Target, a bacterial carboxymuconolactone decarboxylase family protein: MMDFTIHTTDTAPQDSRETLAAVVDKFGFVPNVVGVMAESPALLKAYATLSSLFEETSLTPTERNVVILAISATNACSYCVAAHSVGATMQKVPADVIEALRSGRPLSDGKLEALRRLAAAIVETRGYPKDDVVRAFLDAGYSRANLLEVIVGVGMKTLSNYTNHIAETPLDDAFQPARWSEPAET

Starting minibinder, 65 residues: SSALPDFLKSEQRALFYIYYISYDGDNNDVDEAIEEIKELMEEYPDNEKVYSRAEKLLAKLLKKQ

Modelled complex:
Amino acid sequence: MMDFTIHTTDTAPQDSRETLAAVVDKFGFVPNVVGVMAESPALLKAYATLSSLFEETSLTPTERNVVILAISATNACSYCVAAHSVGATMQKVPADVIEALRSGRPLSDGKLEALRRLAAAIVETRGYPKDDVVRAFLDAGYSRANLLEVIVGVGMKTLSNYTNHIAETPLDDAFQPARWSEPAET
Amino acid sequence: SSALPDFLKSEQRALFYIYYISYDGDNNDVDEAIEEIKELMEEYPDNEKVYSRAEKLLAKLLKKQ
């Protein structure tokens, strides 16, 4: 295991402490990935900023969680799939949507499925999704602005997924009920 | 006894959930948010972290009714 400190407001670099305080004000605790990121004020601030901007998009809570879980499952980030499964449940995302995302199965709602496919394709291809995937996304009723907002989500989750891969971030007690590992190939 | 789902019988998850109740009350259903926060307060009568945060949110939500 890589030896990364999971910072608190008391241990973090000075320039991370204001951001960590805001996280505590928001969630009542510091999620372990945020505590790890705090070693770098630049990384922590980047993640917090992108998270805030992503929440300000016209995507619904369900749609934002579809994007987040599709990206995190495609990147095989066990921490983020677990954490966001809990968050999605609390945001009243339907359980069948969450389970399909965790299992790598298509979503039954066609509009949400077009969104899932686009988010996953951007990650899988490193930004070169096939034309038919982009076309299906637009035909489902999403705008070009929404496409660019999915890219904000990719950036945001790349920051956290890669942090967790490198730091081997331990899963918080809060997220244990939603533990996840990448589905095995059959 | 408690009506709260087992899922919310963890201090960290309860703290995390208070944020999402607040979001729901601001954007969707204030009455549902009030009922949810009251259930958390009943489960955590002696936990200062949860109760204090829940009580502040309840006061805010009641002003919106």

The target's site was mostly helical, with a nonpolar surface formed by Phe27, Phe29, Val86, Met90, Ala174 and Phe175, and Lys92 on a nearby loop. The binder laid helix 1 across this surface, while its Asp24, Glu32 and Glu36 formed salt bridges with Lys92. All structures were computed rather than measured, as was every verdict on whether binding rose, fell or held. Each mutant was built on the best design so far, called the template.

Asp24Met, applied to the starting binder, yielded a looser predicted binder. Asp24, on helix 1, had paired with target Lys92, whereas methionine found no steady partner. The binder's Glu32 also lost its bridge to that lysine, so weaker charge pairing was a likely cause.

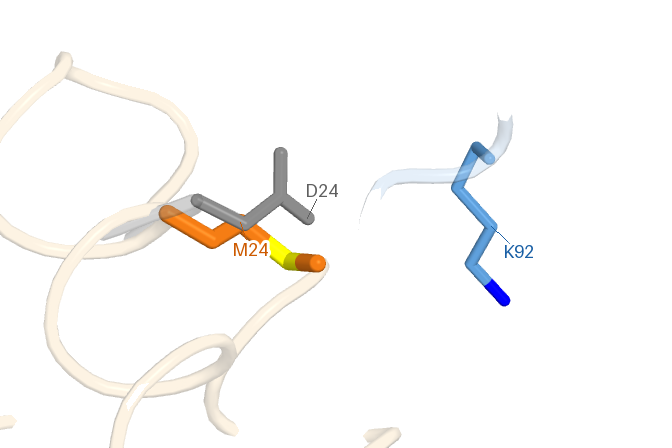
Asp24Met beside target Lys92, with the old side chain in gray, the new one in orange and target residues in blue. In every panel, a dashed line is a polar contact in that particular model; the text goes by what most predictions agree on, which may be fewer bonds.

Tyr17Asn appeared neutral for predicted binding, and the template was kept. Both side chains rested against target Met90 from helix 1, suggesting that this contact did not need an aromatic ring.

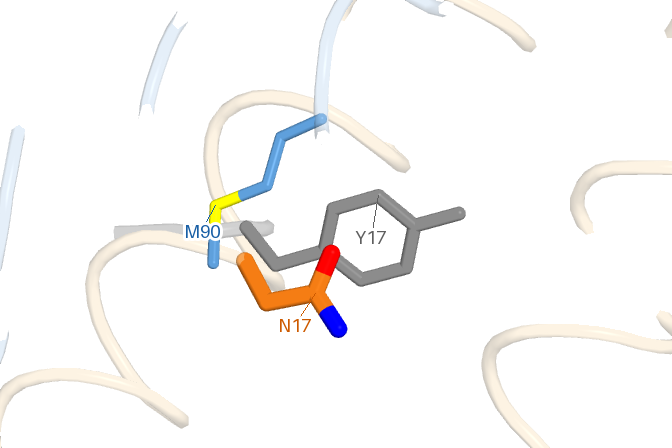
Tyr17Asn beside target Met90.

Tyr20Phe/Asp24Arg was highly favorable for predicted binding and became the template. Phe20 kept the tyrosine's contacts with target Gly87, Met90 and Gln91, without a hydroxyl that may have been costly to bury. Arg24 gave up the salt bridge but hydrogen-bonded to the Met90 backbone and lay against Lys92, despite their like charges. Either substitution could have driven the gain.

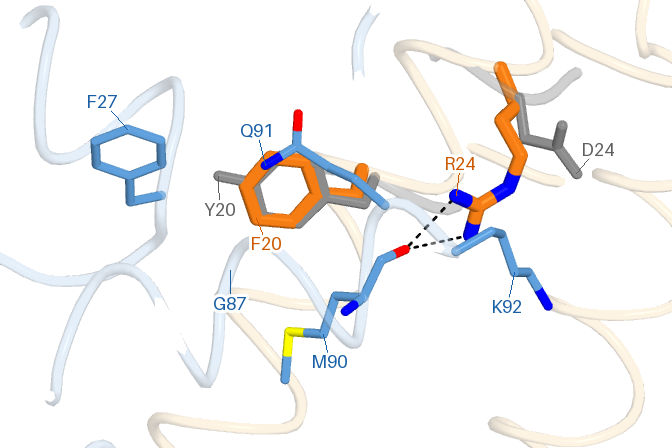
Tyr20Phe/Asp24Arg with target Phe27, Gly87, Met90, Gln91 and Lys92.

Arg13Tyr/Phe16Asp was a large setback in the predictions, leaving no reliable binding pose. On helix 1, Arg13 had touched target Met90, Ala174 and Pro177, while Phe16 had sat among Phe27, Phe29, Val86, Gly87, Met90 and Phe175. Burying a carboxylate in that nonpolar pocket was probably costly, though Tyr13 may have contributed.

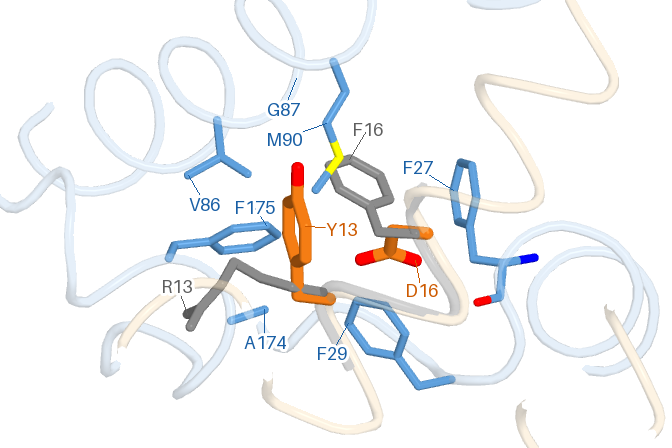
Arg13Tyr/Phe16Asp laid onto the earlier pose, with target Phe27, Phe29, Met90, Ala174 and Phe175.

Under Phe16Tyr/Glu36Met, the modelled interface became much weaker. Tyr16 stayed in the pocket but traded target Gly87 and Met90 for Ala174, and Met36 on helix 2 lost the glutamate's bridge to Lys92. The added hydroxyl, the missing charge or both could have been responsible.

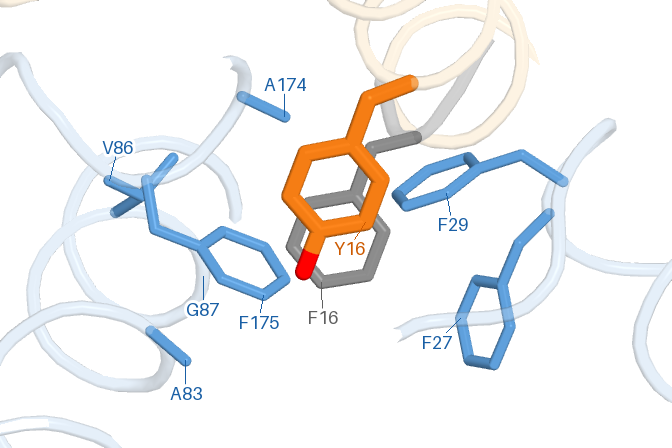
Phe16Tyr among target Phe27, Phe29, Val86, Gly87, Ala174 and Phe175.

Leu4Ile/Phe7Val/Phe16Leu improved on the template's predicted affinity and was carried forward. In the binder's N-terminal loop, position 4 had no steady contact before or after, and Val7 only grazed target Met90, against which the phenylalanine had rested. Leu16 retained just Phe27 and Met90. These sparser contacts did not explain the gain, but the pocket evidently accepted an aliphatic side chain.

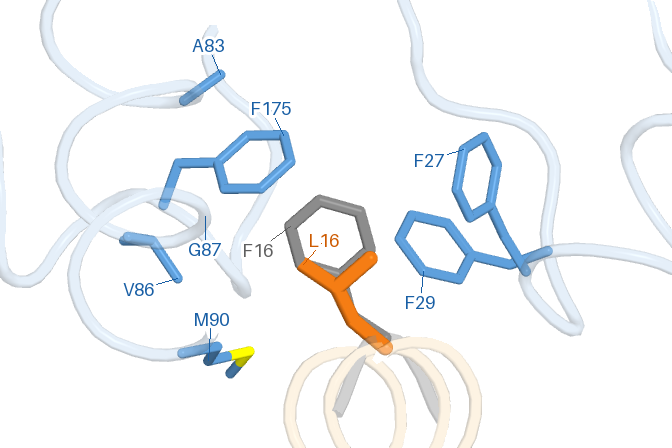
Phe16Leu among target Phe27, Phe29, Val86, Met90 and Phe175.

Val7Leu/Glu32Lys yielded a much looser predicted binder. Leu7 lost the valine's faint touch on target Met90. On helix 2, Lys32 replaced a salt-bridge partner of target Lys92 with a like charge that made no steady contact, which seemed the likelier cause, though neither substitution was tested alone.

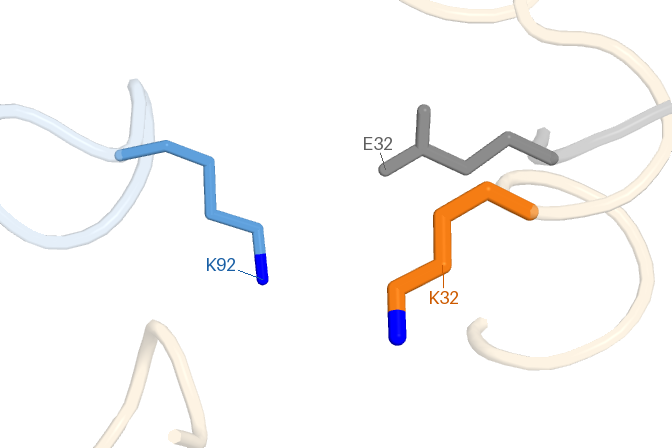
Glu32Lys near target Lys92.

Ser10Ile/Leu15Val/Arg24Gln seemed to hurt predicted binding badly, and no dependable pose emerged. The loop residue Ser10 had brushed target Ala174, Leu15 on helix 1 had covered Gly28, and Arg24 had bonded to the Met90 backbone. Shorter side chains at 15 and 24 may have fallen short of their partners, and valine favors helices less than leucine does, but the effects could not be separated.

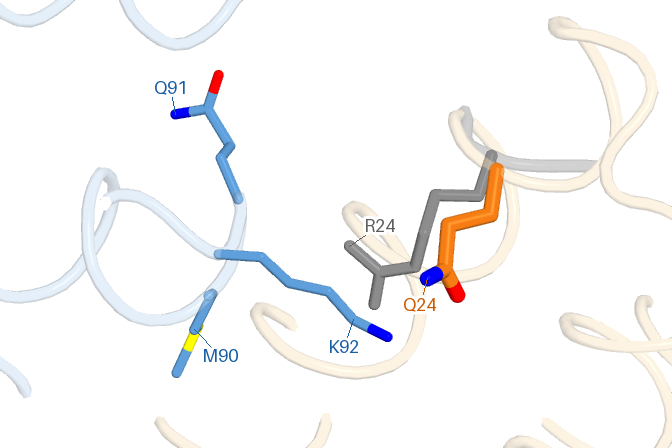
Arg24Gln laid onto the earlier pose, with target Met90, Gln91 and Lys92.

Leu16Gly was highly unfavorable for predicted binding, with no convincing placement on the target. Glycine removed the side chain that had met target Phe27 and Met90, presumably leaving the pocket empty and making helix 1 more flexible.

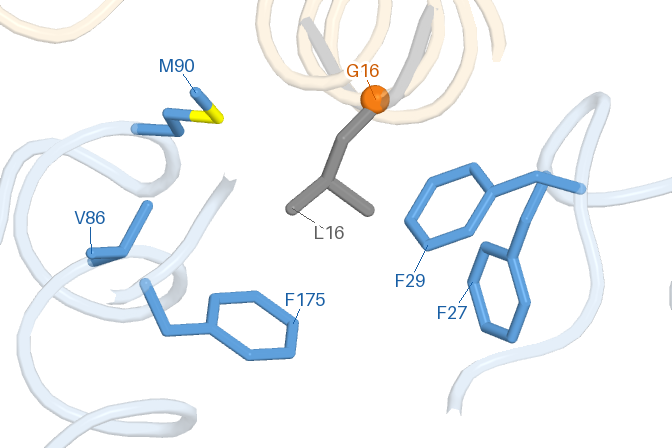
Leu16Gly laid onto the earlier pose, with target Phe27, Phe29, Val86, Met90 and Phe175.

Phe20Val amounted to a large predicted setback, and the model could not settle on a pose. The ring had lain across target Gly87, Met90 and Gln91. A glycine in a helix leaves a shallow hollow that a flat ring can cover, and valine was probably too short to do so.

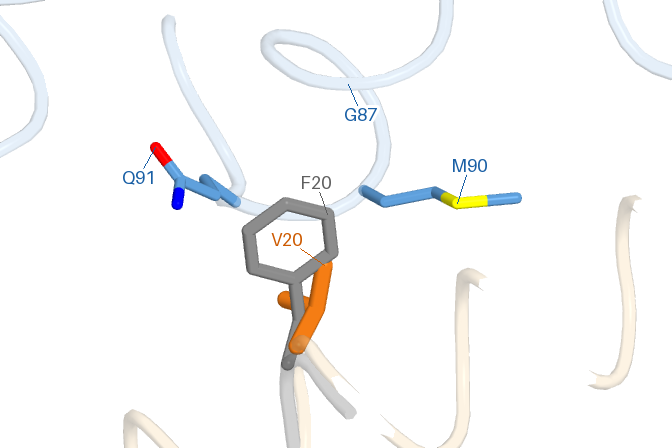
Phe20Val with target Gly87, Met90 and Gln91.

With Arg13Ala/Arg24Met, the modelled interface became neither stronger nor weaker, so the template stood. Ala13 still touched target Ala174 but lost the hydrogen bond to its backbone, along with Met90 and Pro177. Met24 lost the bond to the Met90 backbone and only skimmed Lys92. Elsewhere, the binder's Glu32 bridge broke, while its Val7, Ser10 and Tyr17 gained contacts, so losses and gains may have cancelled.

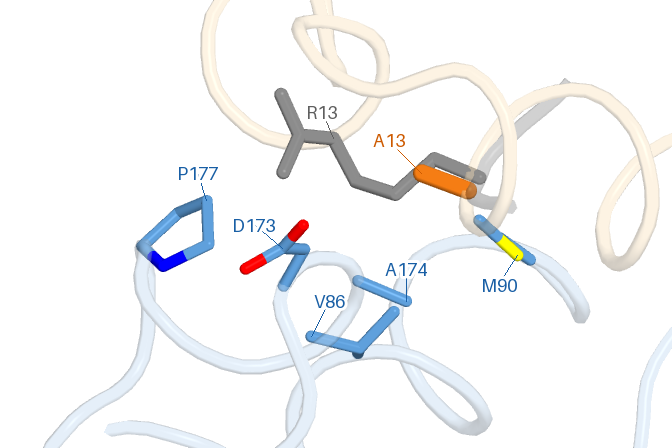
Arg13Ala with target Val86, Met90, Asp173, Ala174 and Pro177.

Val7Ile/Arg13Lys brought a steep decline in predicted affinity. Ile7 made no steady contact, and Lys13 kept target Met90 and Ala174 but lost Pro177 and the backbone hydrogen bond. Ala13 had shed those too without such a penalty, so the contacts offered little explanation. As with Leu7, enlarging the valine coincided with losing its touch on Met90.

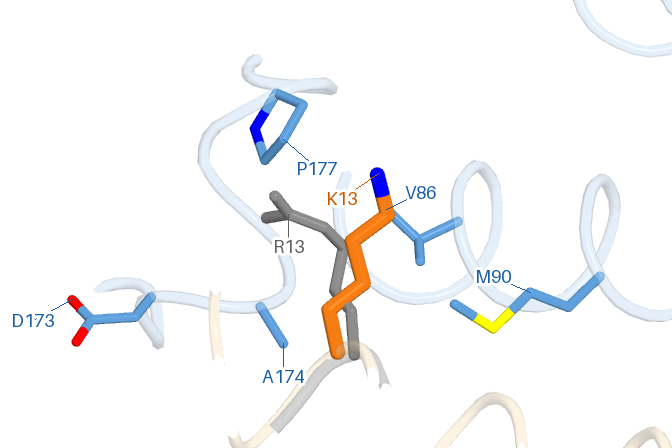
Arg13Lys with target Val86, Met90, Asp173, Ala174 and Pro177.

Leu15Tyr/Leu16Asn/Phe20Tyr gave a far looser predicted binder with no trustworthy pose. All of these helix 1 positions had made nonpolar contacts: Leu15 with target Gly28, Leu16 with Phe27 and Met90, and Phe20 around Gly87. Tyr20 had been compatible with a pose in the starting design, so suspicion fell more on the polar Asn16 or the bulky Tyr15.

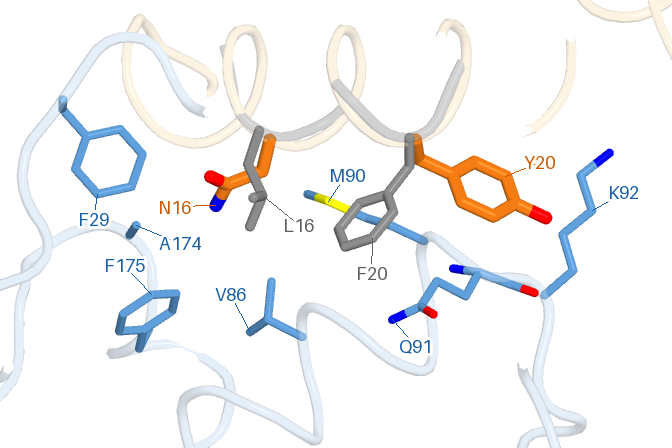
Leu16Asn/Phe20Tyr laid onto the earlier pose, with target Phe29, Val86, Met90, Gln91 and Phe175.

Tyr17Trp/Glu36Gln/Arg53Thr appeared to damage predicted binding severely, leaving the pose uncertain. Tyr17 had rested on target Met90, Glu36 had paired with Lys92, and Arg53 had reached from helix 3 to the Asp25 backbone. Crowding by tryptophan, the lost negative charge and threonine's short reach were all plausible causes.

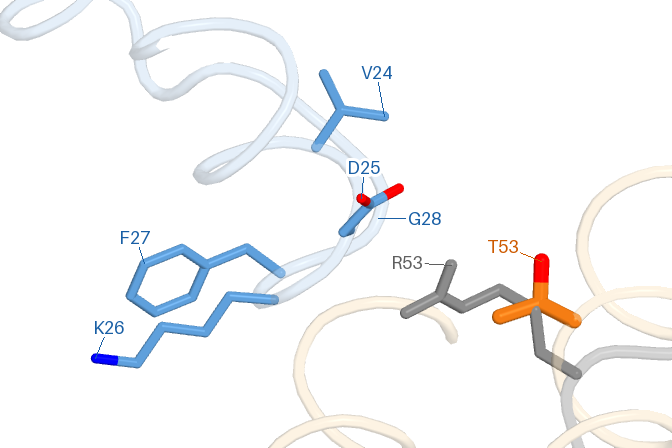
Arg53Thr near target Val24, Asp25, Lys26, Phe27 and Gly28.

Arg13Ala alone was favorable for predicted binding and became the template. Ala13 kept only target Ala174, but the binder's Val7 now nestled against Val86, Thr89 and Met90. Removing the long side chain may have let the loop settle onto the target. The result also implied that Arg24Met had offset this benefit in the earlier pairing.

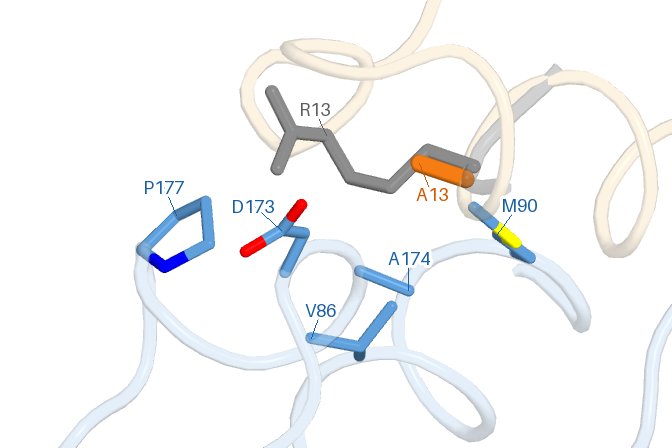
Arg13Ala with target Val86, Met90, Asp173, Ala174 and Pro177.

That mutant was the best overall, with a confidently modelled interface and far better predicted binding than the start. It carried Leu4Ile/Phe7Val/Arg13Ala/Phe16Leu/Tyr20Phe/Asp24Arg.

Final sequence: SSAIPDVLKSEQAALLYIYFISYRGDNNDVDEAIEEIKELMEEYPDNEKVYSRAEKLLAKLLKKQ

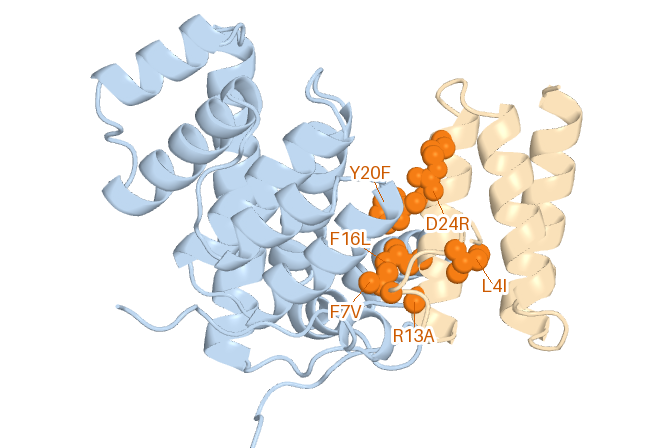
The final complex, with the target in pale blue, the binder in pale orange and side chains that differ from the start as orange spheres.

The predictions favored a nonpolar face on binder helix 1, with leucine at 16 against target Phe27 and Met90 and phenylalanine at 20 over Gly87. Beside it they favored a small residue at 13, next to target Ala174, and valine at 7, although valine's benefit was never isolated. Binder position 17 tolerated asparagine. Around target Lys92, they preferred arginine at 24, reaching the Met90 backbone, and glutamates at 32 and 36, though these glutamates were only replaced alongside other substitutions. The choices to avoid, on the same computed evidence, were glycine or polar side chains at 16, a short side chain at 20, methionine at 24 and loss of the acidic partners of Lys92.